# A nanobody against a glyoxalase-family domain

The nanobody covered a mostly helical surface of a glyoxalase/fosfomycin resistance/dioxygenase domain-containing protein from the Bacteroidota/Chlorobiota group, where acidic and polar side chains flanked a hydrophobic patch. All structures and outcomes here were computed, and none was tested experimentally.

Target: MNLTLLVIRSAIPEQLAEFYTLFGLTFDYHRHGNSPYHYSAHIGPTLLEIYPLLKGQEKADTSIRLGFAINEFEQTVADLTLLGATIHQPAVETEWGLMAIVGDPEGRKIELYKETKI

Starting nanobody: QVQLVESGGGLVQPRGSLRLSCAASGFEASNYIVSWYRQAPGKEREMVSTILTRVGFFNYSDSVKGRFTISRDNAKNTVYLHMNSLKPEDTAVYYCNAHFRSLRPWGQGTQVTVSS

Numbering runs sequentially along each chain, not by an antibody scheme. At the start, the binder's CDR2 lay across target Glu14, Gln15, Glu18, Phe19, Leu82 and Leu83, reaching the loop residues Gly84 and Pro105. CDR1 met target Glu18, Asp79 and Leu83, and CDR3 met Gln75 and Asp79. Each mutant was built on and compared with the template, the best design up to that point.

## F57Q

With F57Q included, the binder was predicted to underperform the template by a wide margin. Its CDR2 residue Phe57 had rested against target Gln15, Phe19 and Pro105, whereas the mutant could not be placed reliably. A polar amide was probably a poor substitute on this partly hydrophobic surface.

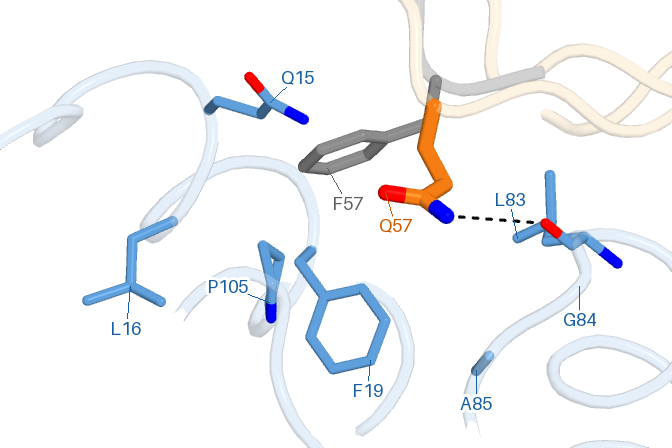
F57Q near target Gln15, Phe19 and Pro105, with the old side chain gray, the new one orange and target residues blue. Here and below, any dashes link polar atoms that lie close in one sampled model; the discussion ignores those that don't recur across predictions.

## S35V/T50L/V55K

Once S35V/T50L/V55K was adopted, the modelled binder bound more loosely. In the template, CDR1 Ser35 grazed target Leu82, while in CDR2 Thr50 sat against Leu82 and Leu83, and Val55 against Glu14, Gln15 and Glu18. Lysine might have complemented the glutamates, but no dependable pose emerged, and the swaps could not be judged separately. The template stayed.

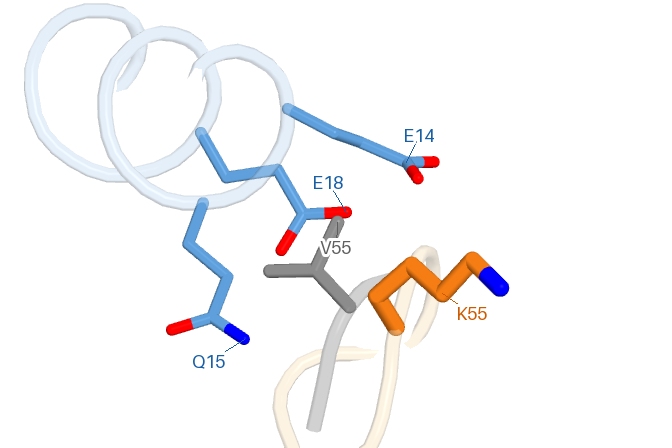
V55K beside target Glu14, Gln15 and Glu18.

## N59G

After N59G, the binder was expected to hold the target far more loosely than the template did. Its CDR2 residue Asn59 had hydrogen-bonded to the backbone of target Leu82 and leaned on Leu83 and Gly84. Glycine has no side chain to do either, which likely explained why the mutant's placement became uncertain.

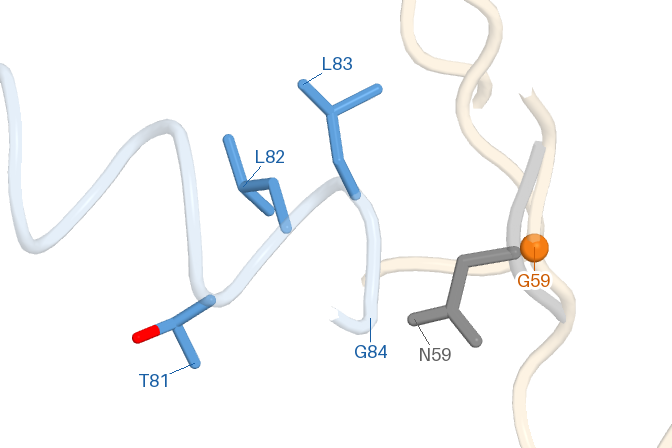
N59G, overlaid on the earlier pose, near target Leu82, Leu83 and Gly84.

## L52Y/V55H/F58I

Predicted affinity following L52Y/V55H/F58I fell sharply relative to the template. In CDR2, Leu52 had contacted target Glu18 and Leu83, Val55 had lain along the helix bearing Glu18, and Phe58 had only brushed Leu83. The new rings at 52 and 55 may have crowded that helix, though no trustworthy pose was available to show it.

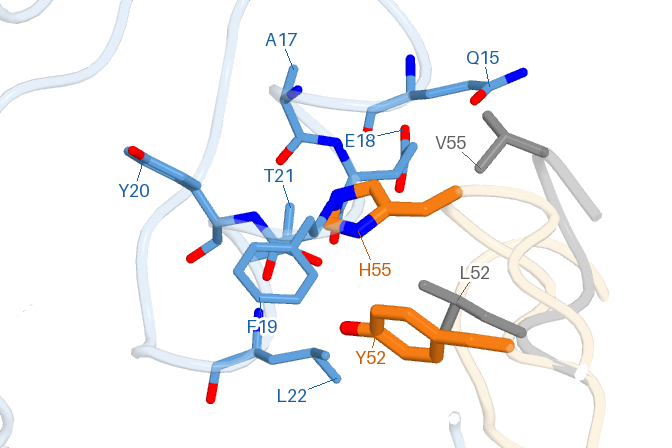
V55H and L52Y, overlaid on the earlier pose, near target Glu18, Phe19 and Leu22.

## N31D/T50R/R54M

Applied to this binder, N31D/T50R/R54M was predicted to be highly detrimental, and it left the binding mode unresolved. The binder's Asn31, in CDR1, had hydrogen-bonded to target Glu18, and Arg54, in CDR2, had formed salt bridges with Glu14 and Glu18. The swaps added negative charge and removed positive charge near those glutamates, and put arginine where Thr50 had met the target's leucines. Any of these could have hurt.

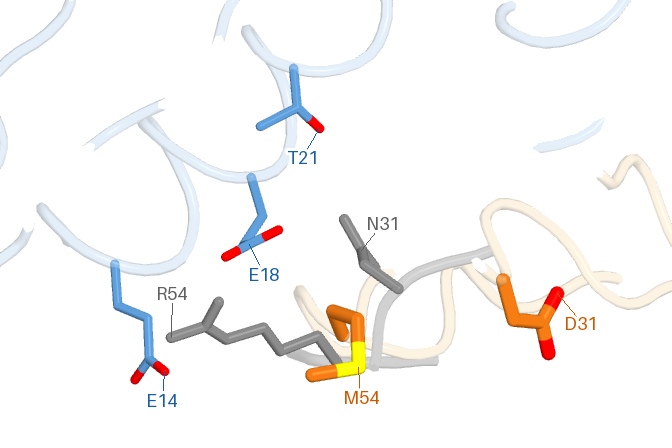
R54M and N31D, overlaid on the earlier pose, near target Glu14 and Glu18.

## L52F/F58G/R104F

As long as it carried L52F/F58G/R104F, the binder was expected to fall far short of the template. Its Leu52 had contacted target Glu18 and Leu83, Phe58 had skimmed Leu83, and CDR3 Arg104 had rested on Gln75. No convincing pose remained. An aromatic ring at 52 may again have been too bulky, but the other swaps confounded that reading.

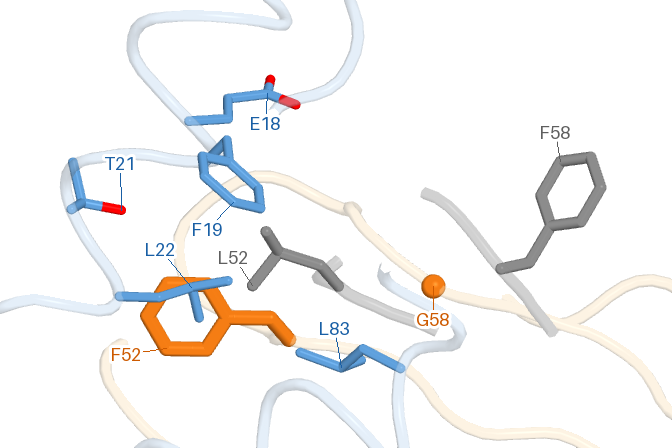
L52F and F58G near target Glu18, Leu22 and Leu83.

## R104L

Once R104L was introduced alone, modelled binding became much weaker and the pose uncertain. The binder's Arg104 had lain against target Gln75, near Asp79. A long, positively charged side chain plausibly suited this polar, acidic edge better than leucine, which can neither offset charge nor hydrogen-bond through its side chain.

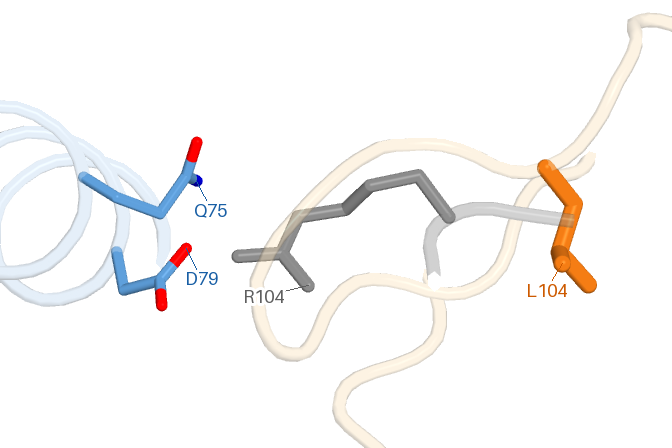
R104L near target Gln75 and Asp79.

## V55D

After V55D, the binder's predicted grip was far looser than the template's. Its Val55 had touched target Glu14, Gln15 and Glu18, so the swap put a carboxylate beside acidic side chains. Repulsion was a reasonable explanation, although the mutant gave no reliable structure to confirm it.

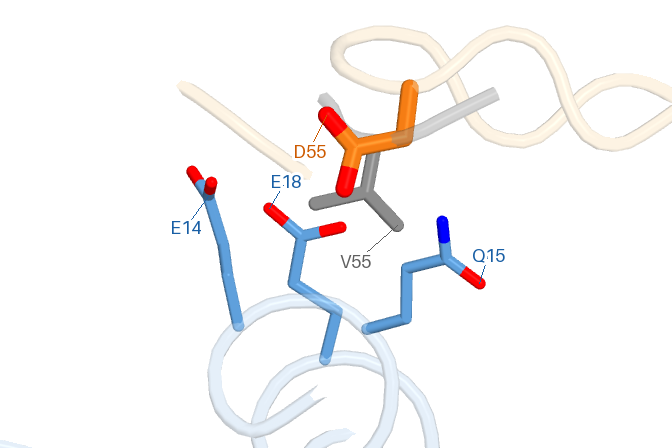
V55D beside target Glu14, Gln15 and Glu18.

## L52S

Computed affinity following L52S rose greatly relative to the template, and this mutant became the new template. The binder's Leu52 had contacted target Glu18 and Leu83, whereas Ser52 kept only Leu83. The backbone of binder Gly56 now hydrogen-bonded to Glu18, and Phe57 gained packing against Glu18 and Leu22. Meanwhile Arg54 lost its salt bridge to target Glu14, and Val55 also left that residue. The smaller side chain apparently let CDR2 settle differently against the helix, a fit worth more than the salt bridge.

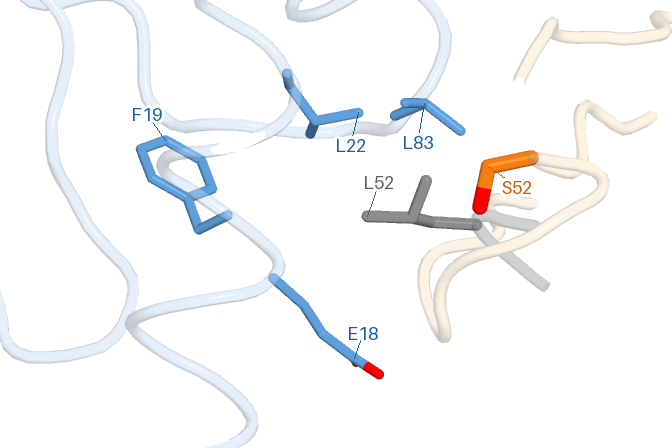
L52S among target Glu18, Phe19, Leu22 and Leu83.

## F58W

Applied to the Ser52 template, F58W was predicted to be very damaging, with no credible pose. The binder's Phe58 had made only glancing contact with target Leu83, so contacts did not explain the size of the loss. The larger indole may have disturbed the conformation of CDR2.

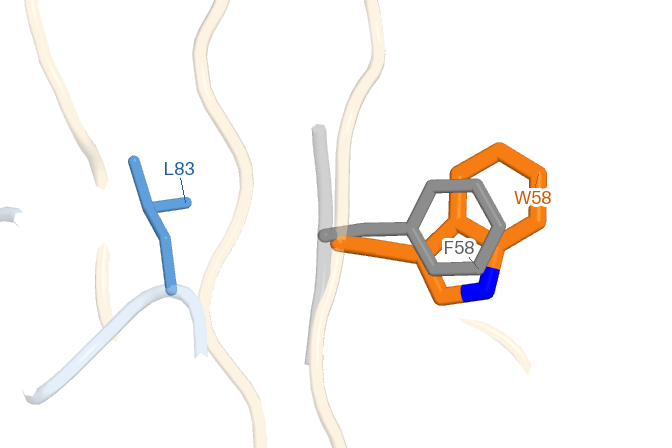
F58W, overlaid on the earlier pose, near target Leu83.

## G56S

With G56S included, the binder was predicted to outbind the template, and the swap was carried forward. Like the glycine before it, CDR2 Ser56 hydrogen-bonded through its backbone to target Glu18. The new contacts came from its neighbors Arg54 and Val55, which reached target Thr21. Serine, being less flexible than glycine, may have steadied the loop in a useful shape.

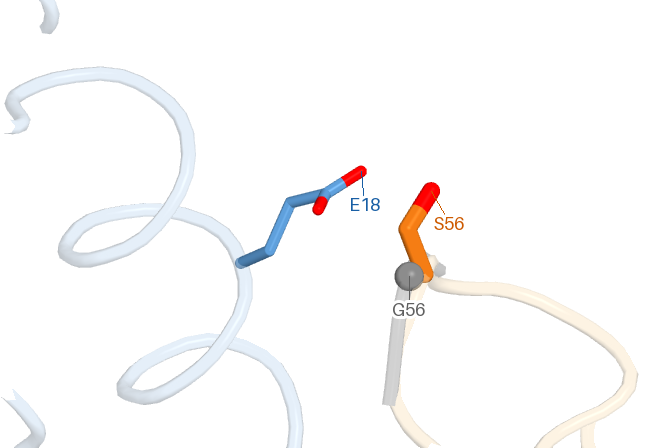
G56S beside target Glu18.

## F57P

Once F57P was adopted, the modelled binder bound far more loosely and had no well-defined placement. Its Phe57 had by then spanned target Gln15, Glu18, Phe19, Leu22 and Pro105. Proline probably could not reach across that surface, and its constrained backbone may have distorted the adjacent hydrogen bond from Ser56 to Glu18.

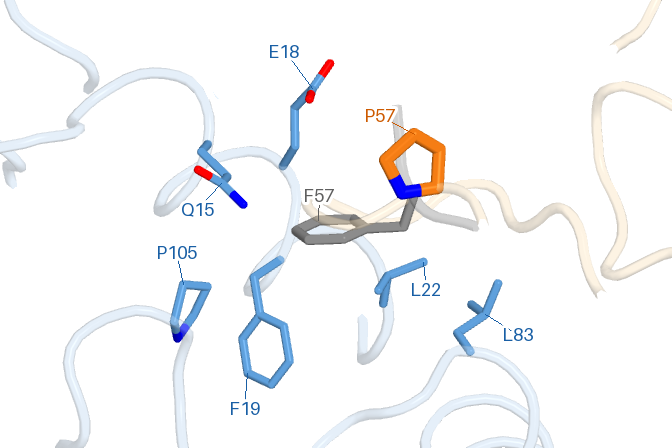
F57P, overlaid on the earlier pose, near target Gln15, Glu18, Phe19, Leu22 and Pro105.

## N59W/H99L/R104H

After N59W/H99L/R104H, the binder was expected to hold on much more weakly than the template did. Its Asn59 had hydrogen-bonded to the backbone of target Leu82 and its CDR3 His99 to Asp79, while Arg104 now only grazed Gln75. Losing those polar partners could account for the unresolved pose, but no single swap could be blamed.

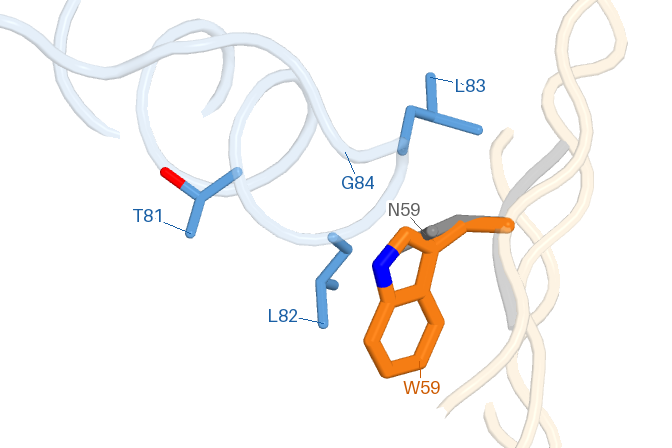
N59W, overlaid on the earlier pose, near target Leu82, Leu83 and Gly84.

## S56Y/F58I/N59L

Predicted affinity following S56Y/F58I/N59L dropped steeply from the template's, and the pose was unreliable. The binder's Ser56 had bonded to target Glu18, Phe58 had brushed Leu83, and Asn59 had bonded to the Leu82 backbone. Leucine resembles asparagine in size but cannot supply that bond, and tyrosine may have crowded Glu18. Their contributions could not be separated.

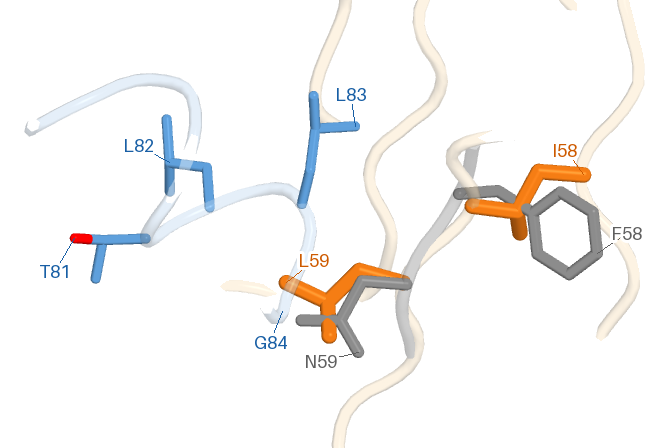
N59L and F58I, overlaid on the earlier pose, near target Leu82, Leu83 and Gly84.

## S52L/V55S/F58I

Applied to this binder, S52L/V55S/F58I was predicted to be detrimental, and the template stayed. The restored Leu52 added contact with target Leu22 while keeping Leu83. Ser55 retained Glu18 but lost valine's contacts with Thr21 and Leu22, and Ile58 touched Leu83 as lightly as Phe58 had. Binder Ile33 also left Leu82, Arg54 left Thr21, and Ser56 lost its backbone hydrogen bond to Glu18. A backbone bond at 56 had first appeared with L52S, suggesting that leucine at 52 obstructed it.

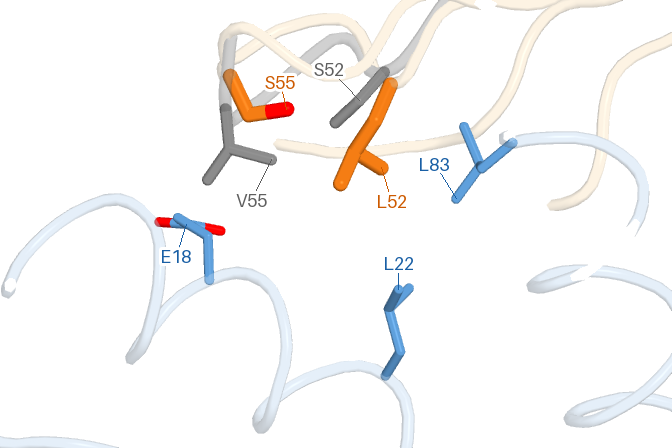
V55S and S52L, with the old binder overlaid on the new pose, near target Glu18, Leu22 and Leu83.

## T53P/V55G/F57L

With T53P/V55G/F57L included, the binder was predicted to outbind the template, and all three CDR2 swaps were kept. Thr53 had made no consistent contact, whereas Pro53 nestled against target Leu22. Gly55 gave up valine's packing on Glu18, Thr21 and Leu22, merely skimming Glu18. Leu57 held Gln15, Glu18 and Phe19 but lost Leu22 and Pro105.

Elsewhere in the binder, Ser52 now packed against and hydrogen-bonded to Glu18, Ile33 gained Leu22 and lost Leu82, and Arg54 left Thr21. Proline and glycine may have reshaped the turn around Glu18, but no swap was tested alone.

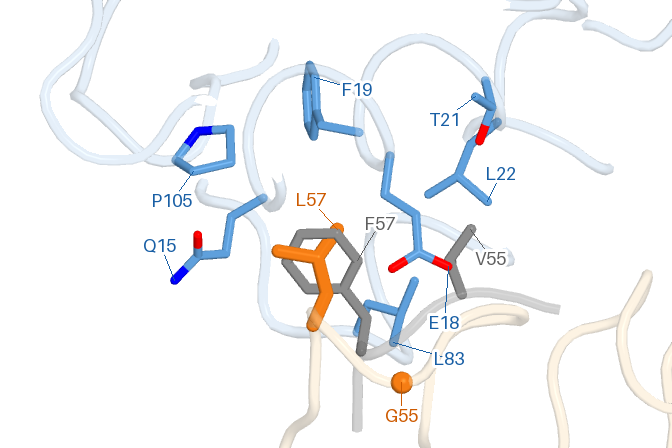
F57L and V55G near target Gln15, Glu18, Phe19 and Leu22.

## The resulting design

The best design overall carried L52S/T53P/V55G/G56S/F57L. Its predicted binding was far better than the starting nanobody's, and its interface was modelled with confidence.

Final nanobody: QVQLVESGGGLVQPRGSLRLSCAASGFEASNYIVSWYRQAPGKEREMVSTISPRGSLFNYSDSVKGRFTISRDNAKNTVYLHMNSLKPEDTAVYYCNAHFRSLRPWGQGTQVTVSS

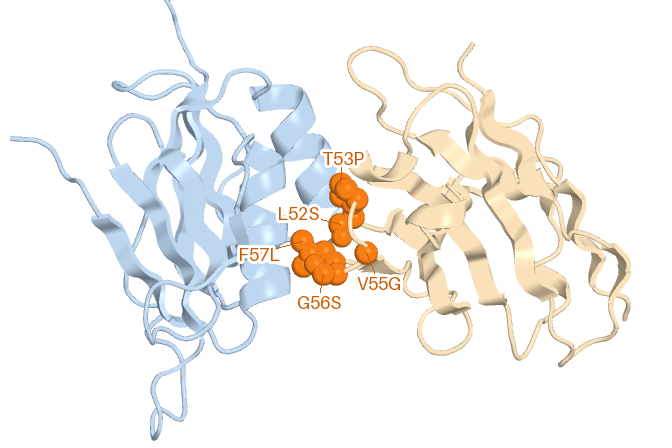
The whole final complex, with the target pale blue, the binder pale orange and side chains that differ from the start as orange spheres.

## What this target wants from a binder

The predictions favored a compact CDR2 that surrounded target Glu18 with hydrogen bonds. In the final model these came from binder Ser52, the Arg54 backbone, and both the backbone and side chain of Ser56. Serine at 52 and at 56 each helped when introduced alone, while the salt bridge to target Glu14 proved dispensable.

Beside that polar center, the models favored nonpolar packing: binder Leu57, or earlier Phe57, against target Phe19; Pro53 and Ile33 against Leu22; and Ile33 and the small Thr50 against Leu83. Farther along, they favored polar side chains, with binder Asn59 bonding to the target's Leu82 backbone, His99 to Gln75 and Asp79, and Arg104 to Gln75.

Single swaps argued against leucine at binder position 52, aspartate at 55, glutamine or proline at 57, tryptophan at 58, glycine at 59 and leucine at 104. Aromatic rings at 52 or 56 also appeared unfavorable, though they were tried only alongside other swaps.